Researcher: The target is a Roadblock/LAMTOR2 domain-containing protein from Bdelloidea.

Target sequence: MAFREVEGLLDRILALENVSGYVCMNPTGVPIRTTFDDEYTTKLVTQLHPFLERIKRTANHIGLKSVNELRLKTQKCEFLIRTDKECSFIVVQRQKKTKIETED

Starting antibody Fv, heavy (HC) and light (LC) chains each numbered sequentially: VH: QVQLQESGPGLVKPSETLSLTCTVSGYSIDPGFSYGWIRQPPGKGLEWIGSIYHSEKTYYNPSLKTRVTISVDTSKNQFSLKLSSVTAADTAVYYCARSIGTYIIRLKYYSIRITIWGQGTMVTVSS VL: QSALTQPPSASGSPGQSVTISCTGTSSDIGRYNAVSWYQQHPGKAPKLMIYEVSKRPSGVPDRFSGSKSGNTASLTVSGLQAEDEADYYCSSYAGNYRLVFGGGTKLTVL

Structure prediction before any mutation:
Amino acid sequence: MAFREVEGLLDRILALENVSGYVCMNPTGVPIRTTFDDEYTTKLVTQLHPFLERIKRTANHIGLKSVNELRLKTQKCEFLIRTDKECSFIVVQRQKKTKIETED
Amino acid sequence: QVQLQESGPGLVKPSETLSLTCTVSGYSIDPGFSYGWIRQPPGKGLEWIGSIYHSEKTYYNPSLKTRVTISVDTSKNQFSLKLSSVTAADTAVYYCARSIGTYIIRLKYYSIRITIWGQGTMVTVSS
Amino acid sequence: QSALTQPPSASGSPGQSVTISCTGTSSDIGRYNAVSWYQQHPGKAPKLMIYEVSKRPSGVPDRFSGSKSGNTASLTVSGLQAEDEADYYCSSYAGNYRLVFGGGTKLTVL
């Protein structure tokens, strides 16, 4: 993917409602582009890259040849992780508000 | 819709500490944006004061660094400015702001843009 | 004293084009593609018009354009309208997560 095409996609991602930022990392978990400061970027990649690699191994052992997307939803935010052939993208966004029906 | 609103005393005596608070509404401060302060003396240009990041690391204008503290209170969804030992030269409109940045590590390239500004609050330093 | 140099004023007639310069150093504008331009009407907070030299935020008319060459960035406003009369400030990344601003240019629409 050409640099200008990747940059254009990332700019569109930043324009999405509820997106807080992103990190791009190479296949070895080294950050190459980030919207966060150094400290938070390091925290994200050092924790999430090994996690993604474990998920890929698990999927392979189950017979699923690849992992295209991983979503990790938390109380405060959602991590959307997608793999391109040269980069993995970690997108951080606020959890999308869902309508919760209650009997009260 | 994110909004920023400055609050604090409009009059501060010389040698005292200027203290302002920015209340963020519509969005939690806990995201990957940075938050900061810019000032504008009457009839003059904009001067960046400093910013605080999600990591709570702060970066300041070198000309003000010894007198400036920026902090965040996530429980109140606020961030603040303290500027100590003020003089008449510190009289200005003070803006709080939210910024977006992008860093390309291999190229050591970084951009920062201010996407949301508060309305501004006039602070006068006078006896 | 501003870290970036802008002319104090600029003017043009409705429908014309005006270019505002912003000169820095090889340590800021010359090193990074991180110039932004802000429009400020009297009594109002500034508004982002251009970022990363030439990009426009959503909602900014395409008659606002930006460029740079060497240590000098430029904002061009084409098809001037009365509402474009305002102060314009450039800013740049200056290393170590710091920002610097230009001194501002008052644009008058004649």
């Amino acid at each position: 993917m050409a640099f200008r095409e990747v940059e254009g996609l990332l700019d569109r991602i930043l324009a999405l409602e509820n997106v807080s930022g992103y990190v791009c990392m190479n296949p070895t978990g080294v950050p190459i582009r980030t919207t966060f400061d150094d400290e938070y970027t390091t925290k994200l990649v050092t924790q999430l890259h090994p996690f993604l690699e474990r998920i890929k191994r698990t999927a392979n052992h189950i017979g699923l040849k690849s992992v295209n997307e991983l979503r990790l939803k938390t109380q405060k935010c959602e991590f959307l992780i997608r793999t391109d052939k040269e980069c993995s993208f970690i997108v951080v966004q606020r959890q999308k508000k869902t309508k919760i029906e209650t009997e009260d | 819709q994110v909004q920023l609103q400055e609050s604090g005393p409009g009059l501060v005596k010389p040698s005292e500490t200027l203290s302002l608070t920015c209340t963020v509404s519509g969005y939690s401060i806990d995201p990957g944006f940075s938050y900061g302060w810019i000032r504008q003396p009457p009839g003059k240009g904009l001067e960046w004061i400093g910013s605080i990041y999600h990591s709570e690391k702060t970066y300041y204008n070198p000309s003000l660094k010894t007198r400036v503290t920026i902090s965040v209170d996530t429980s109140k969804n606020q961030f603040s400015l303290k500027l100590s030992s003020v003089t008449a030269a510190d009289t200005a409109v003070y803006y709080c702001a939210r910024s977006i940045g992008t860093y390309i590590i291999r190229l050591k390239y970084y951009s920062i843009r201010i996407t949301i500004w508060g309305q501004g609050t006039m602070v006068t330093v006078s006896s | 004293q501003s870290a970036l140099t802008q002319p104090p004023s600029a003017s043009g007639s409705p429908g014309q084009s005006v270019t505002i310069s912003c000169t820095g150093t090889s340590s800021d504008i010359g090193r990074y593609n991180a110039v932004s331009w802000y429009q400020q009407h009297p009594g109002k907070a500034p508004k982002l018009m251009i970022y990363e030299v030439s990009k426009r935020p959503s909602g900014v008319p395409d008659r606002f354009s930006g460029s740079k060459s060497g240590n000098t960035a430029s904002l061009t406003v084409s098809g001037l309208q009365a509402e474009d009369e305002a102060d314009y400030y450039c800013s740049s990344y200056a290393g170590n997560y710091r920002l610097v601003f230009g001194g501002g240019t008052k644009l008058t629409v004649l």

Modeller: Every structure and binding outcome here comes from computation, not measurement.

Researcher: Does HC Gly101Glu + LC Tyr97Phe outperform the starting template?

Modeller: No, it is predicted to underperform. In the template, Gly101 in HC CDR3 grazes target Thr34 and Thr35, while Tyr97 in LC CDR3 packs against target Asp37 and hydrogen-bonds to Asp38. Phenylalanine lacks the hydroxyl, and glutamate adds charge near an acidic patch. Either could hurt, but the variant cannot be placed reliably.

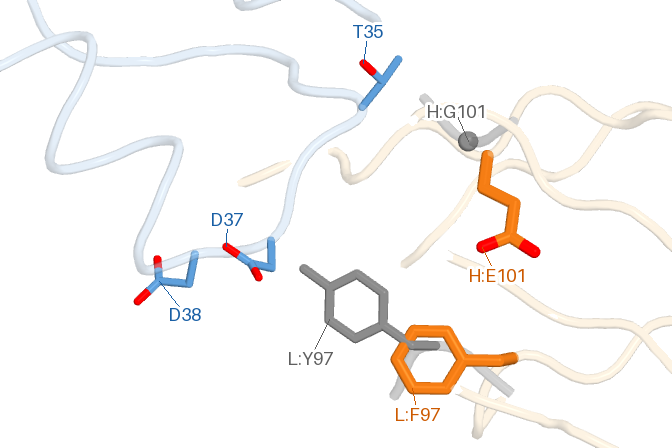
LC Tyr97Phe and HC Gly101Glu near target Thr35, Asp37 and Asp38, with old side chains gray, new ones orange and target residues blue. In every panel, a dashed line is a polar contact in that particular model; the description keeps to bonds found in a majority of the models.

Researcher: Gain, loss or no change from HC Ser55Asn + Ile105Leu?

Modeller: A predicted loss. Ser55 in HC CDR2 hydrogen-bonds to target Asp37, and Ile105 in CDR3 rests on target Pro31 while pairing backbones with Ile32. The variant's pose is uncertain, so neither substitution can be singled out.

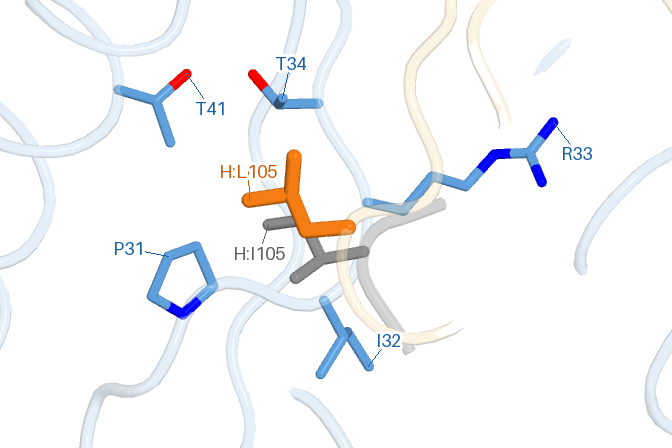
HC Ile105Leu beside target Pro31, Ile32 and Thr34.

Researcher: Characterise the binding outcome of LC Tyr97Asp.

Modeller: Severely impaired binding is predicted. No dependable pose emerges, but replacing a hydrogen-bonding ring with a carboxylate beside target Asp37 and Asp38 plausibly causes repulsion.

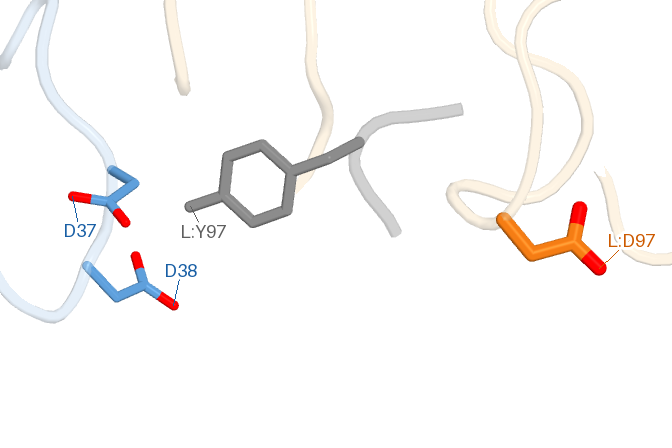
LC Tyr97Asp overlaid on the template's pose, with target Asp37 and Asp38.

Researcher: What effect does HC Gly32Ile + Ile104Trp have?

Modeller: A strongly unfavourable one, as modelled. Gly32 in HC CDR1 lies just against target Ser20, Thr35 and Phe36, and Ile104 packs against target Arg33. Both substitutions add bulk, so crowding is possible, though the variant's placement is unresolved.

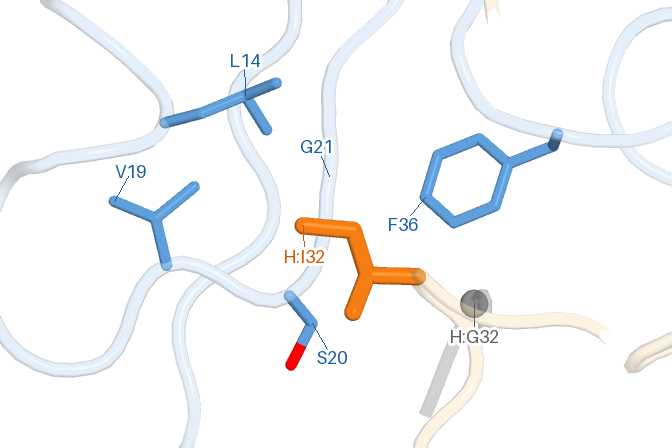
HC Gly32Ile near target Ser20, Gly21 and Phe36.

Researcher: Does HC Thr102Gln beat the template?

Modeller: No, predicted performance is on par. Threonine in this CDR3 position leans on target Arg33. Glutamine reaches target Leu14, Tyr22 and Thr35 and hydrogen-bonds to Tyr22 and Arg33. The cost of burying a flexible polar group may cancel those gains.

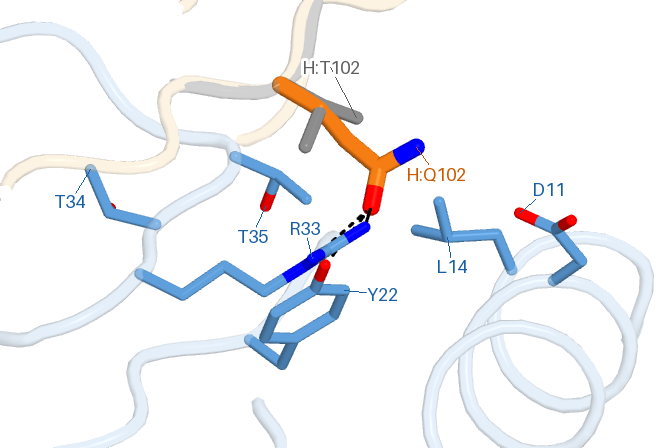
HC Thr102Gln among target Leu14, Tyr22, Arg33 and Thr35.

Researcher: Gain, loss or no change from HC Thr102Ile + Ile105Ser?

Modeller: A computed loss. Ile102 keeps the packing against target Arg33, but Ser105 only skims target Pro31 and loses the backbone bond to Ile32. LC Tyr97 also loses contacts. The weakened strand pairing is a likely cause, though not an isolated one.

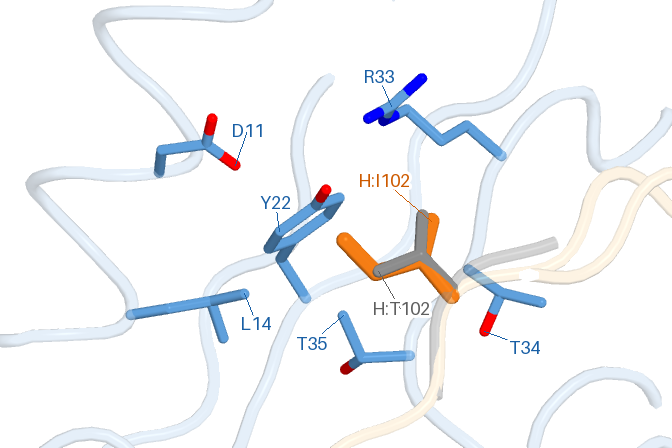
HC Thr102Ile near target Tyr22 and Arg33.

Researcher: Characterise the outcome of HC Tyr103Arg + Ile104Val.

Modeller: Predicted binding is essentially unchanged. Arg103 preserves tyrosine's packing and backbone bond with target Thr34 and adds a salt bridge to Asp38. Val104 still meets target Arg33. LC Tyr97 stops packing against target Asp37, perhaps offsetting the bridge.

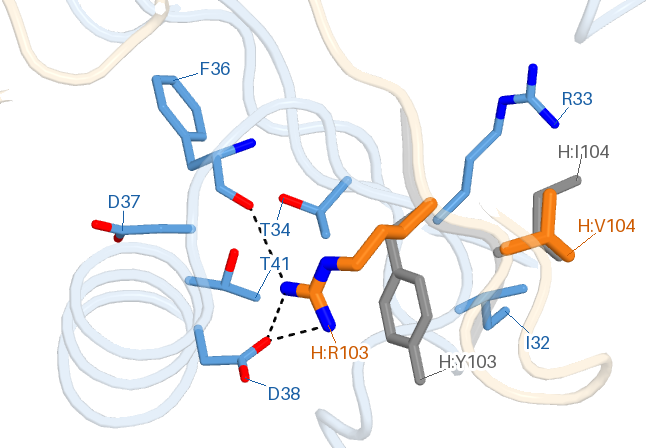
HC Tyr103Arg and Ile104Val with target Arg33, Thr34 and Asp38.

Researcher: How does HC Asp30Ser affect binding?

Modeller: Predicted binding suffers greatly. This CDR1 aspartate has no stable target contact in the template and the variant has no reliable pose, so contacts don't explain it. Its charge may complement nearby target Arg94, or it may shape the loop.

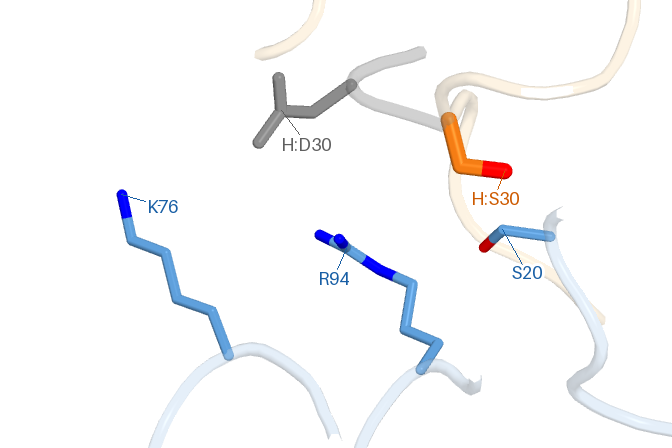
HC Asp30Ser near target Ser20, Lys76 and Arg94.

Researcher: Does HC Tyr103Leu outperform the template?

Modeller: No, it is expected to bind less well, although the packing and backbone bond with target Thr34 both survive. Since the arginine-containing variant holds level, this position may prefer a long side chain with a polar end.

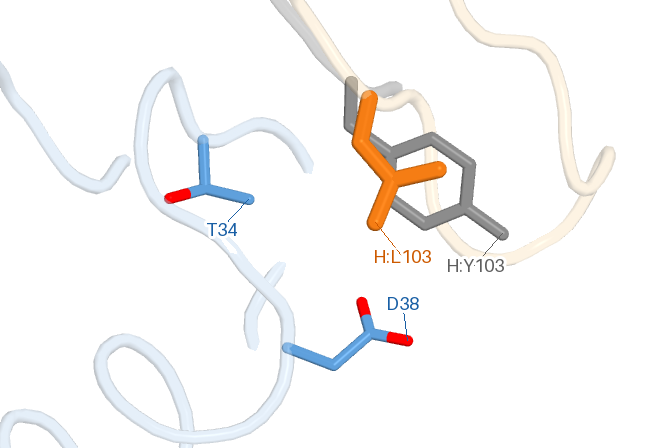
HC Tyr103Leu beside target Thr34 and Asp38.

Researcher: Gain, loss or no change from HC Tyr53Asn + Thr102Asn?

Modeller: A loss, by prediction. In CDR2, Asn53 trades tyrosine's packing on target Asp37 for a hydrogen bond, while HC Ser55 loses its own bond there. Asn102 only brushes target Arg33. HC Ser28 gains a backbone bond to target Arg94, apparently too little to compensate.

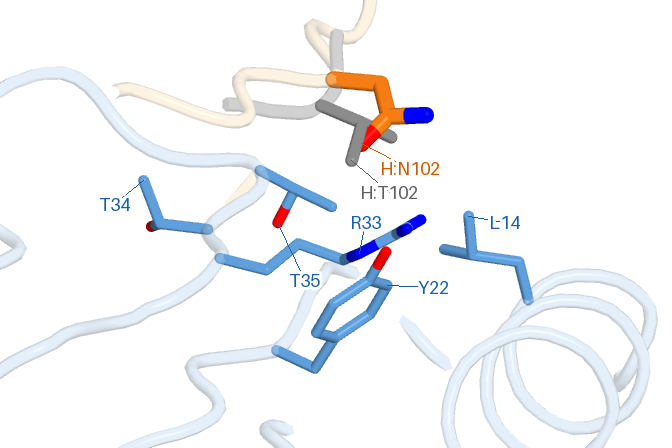
HC Thr102Asn near target Tyr22, Arg33 and Thr34.

Researcher: Characterise the binding outcome of HC Ile100Arg.

Modeller: Greatly improved binding is predicted, and this becomes the template. Isoleucine in CDR3 scarcely reaches Leu14 on a target helix. Arginine packs against it and hydrogen-bonds to the backbone of target Val19 and Ser20, while HC Gly32 gains a backbone bond to Ser20. Arginine's reach and hydrogen-bond donors seem well matched to the carbonyls there.

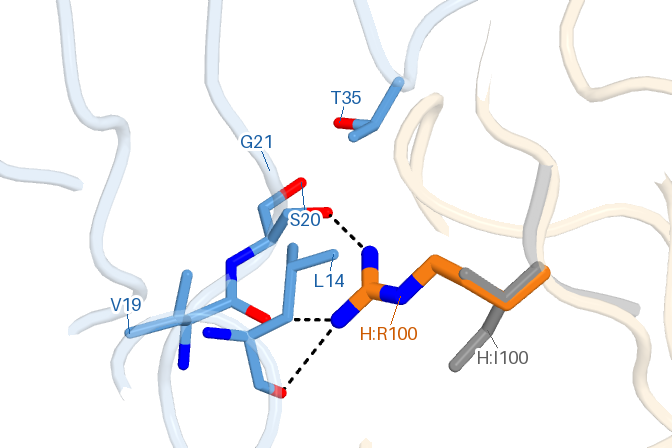
HC Ile100Arg with target Leu14, Val19 and Ser20.

Researcher: What is the effect of HC Gly101His + Tyr109Asp?

Modeller: Favourable in the prediction, so both are carried forward. Where glycine hardly touches the target, histidine packs against Thr35 and Phe36 and bonds to the Thr35 backbone, although HC Tyr103 loses its packing on both. CDR3 position 109 makes no lasting contact before or after. The credit cannot be divided.

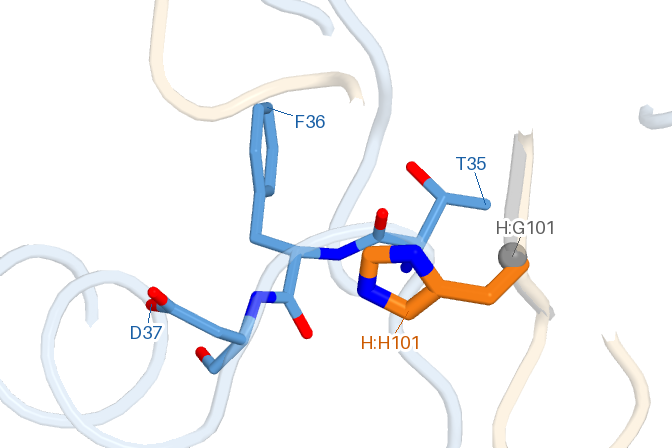
HC Gly101His beside target Thr35, Phe36 and Asp37.

Researcher: Does HC Asp30Asn + Arg113Tyr beat this template?

Modeller: No, it is predicted to fall far short. Asp30 now hydrogen-bonds to target Ser20, and asparagine loses that bond. Tyr113 in CDR3 gives up arginine's faint contact with target Leu14. Together with Asp30Ser, this suggests the carboxylate matters, though position 113 may contribute.

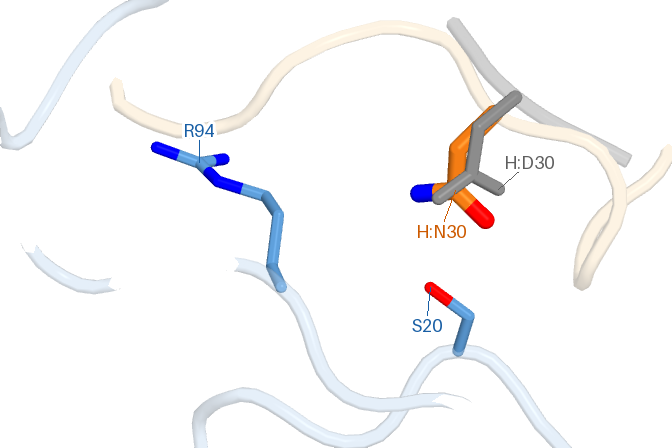
HC Asp30Asn with target Ser20 and Arg94.

Researcher: Gain, loss or no change from HC Ser28Asp + Gly32Val?

Modeller: A large predicted loss. In CDR1, Asp28 adds a salt bridge to target Arg94, which serine already hydrogen-bonds. Val32 packs against target Ser20 and Phe36 but loses glycine's backbone bond to Ser20. HC Pro31 comes away from target Phe36 and Tyr40, and HC Ser55 loses a bond to Asp37. Valine may be wedging the loop outward.

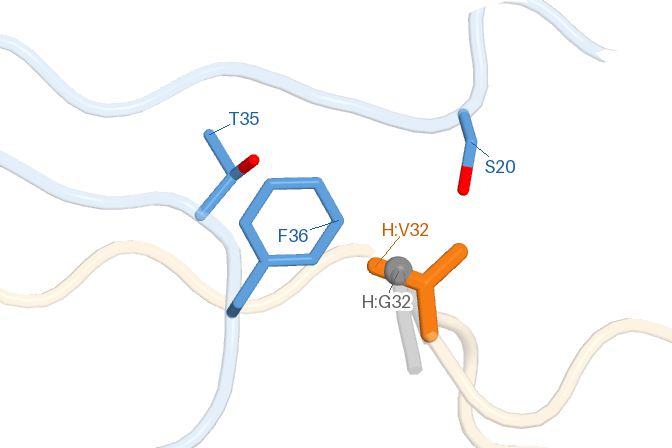
HC Gly32Val against target Ser20, Thr35 and Phe36.

Researcher: Characterise the outcome of HC Tyr53Asn + LC Tyr97Lys.

Modeller: Predicted binding improves, giving a new template. Both tyrosines have little or no target contact by this stage. Asn53 packs against target Asp37, and Lys97 forms a salt bridge with Asp38. Lysine helping would fit the failure of aspartate here, but it is not tested alone.

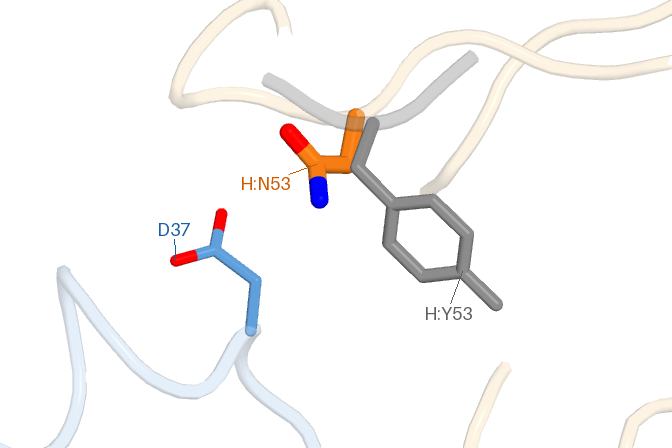
HC Tyr53Asn beside target Asp37.

Researcher: How does HC Gly32Gln + Ile104Met affect binding?

Modeller: Very unfavourably, as computed, with no trustworthy pose. Met104 replaces a branched side chain packed on target Arg33, and Gln32 adds bulk beside target Ser20 and Phe36. Every variant enlarging Gly32 fares much worse, suggesting a lack of room, although each carries a second substitution.

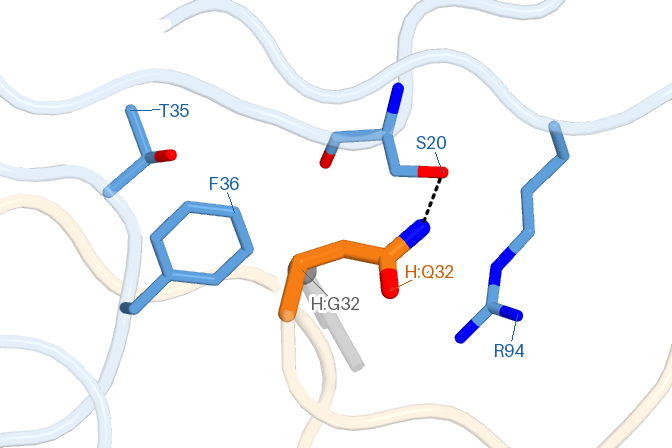
HC Gly32Gln near target Ser20, Thr35 and Phe36.

Researcher: Does reverting with HC His101Gly outperform the template?

Modeller: No, the predictions are on par, so histidine stays. It now only grazes target Thr34 and Thr35, as glycine does. Without it, HC Tyr103 regains packing on target Thr35, while HC Ser55 loses a backbone bond to Asp37. Histidine appears dispensable in this setting.

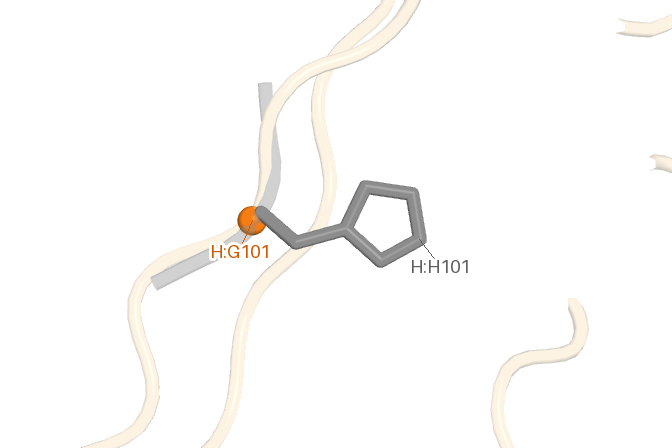
Close-up of HC His101Gly.

Researcher: Which design is best overall?

Modeller: The one carrying HC Tyr53Asn + Ile100Arg + Gly101His + Tyr109Asp and LC Tyr97Lys. Its modelled interface is confident, and it is predicted to bind far better than the start.

Final sequence: VH: QVQLQESGPGLVKPSETLSLTCTVSGYSIDPGFSYGWIRQPPGKGLEWIGSINHSEKTYYNPSLKTRVTISVDTSKNQFSLKLSSVTAADTAVYYCARSRHTYIIRLKDYSIRITIWGQGTMVTVSS VL: QSALTQPPSASGSPGQSVTISCTGTSSDIGRYNAVSWYQQHPGKAPKLMIYEVSKRPSGVPDRFSGSKSGNTASLTVSGLQAEDEADYYCSSYAGNKRLVFGGGTKLTVL

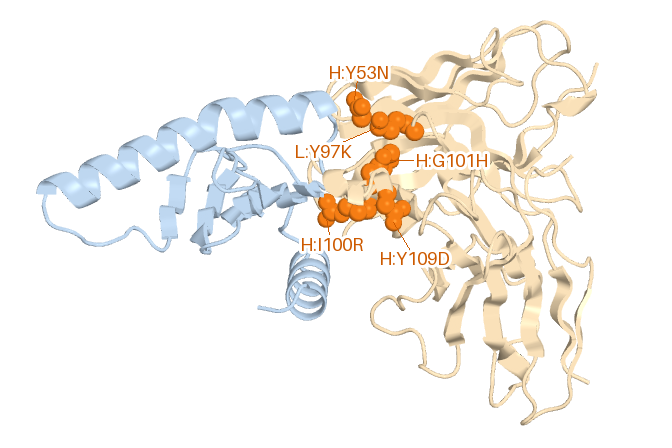
The final complex, target pale blue and binder pale orange, with side chains that differ from the start as orange spheres.

Researcher: What does this target want from a binder?

Modeller: The predictions most clearly favour arginine at HC 100, reaching the backbone of target Val19 and Ser20. They favour keeping HC Asp30, which finally engages target Ser20 and Arg94, and probably glycine at HC 32 so that CDR1 sits close. HC 103 to 105 should run along the target's Ile32 to Thr34 strand, with tyrosine or arginine at 103, isoleucine or valine at 104, and isoleucine at 105.

Around target Asp37 and Asp38, the favoured design has polar HC Asn53 and Ser55 and positive LC Lys97, while LC Lys55 bridges to target Glu7 and Asp11. HC 101 and 102 tolerate some variation. The predictions argue against negative charge at LC 97, neutralising HC Asp30, bulk at HC 32 and leucine at HC 103, and extra contacts alone do not ensure better predicted binding.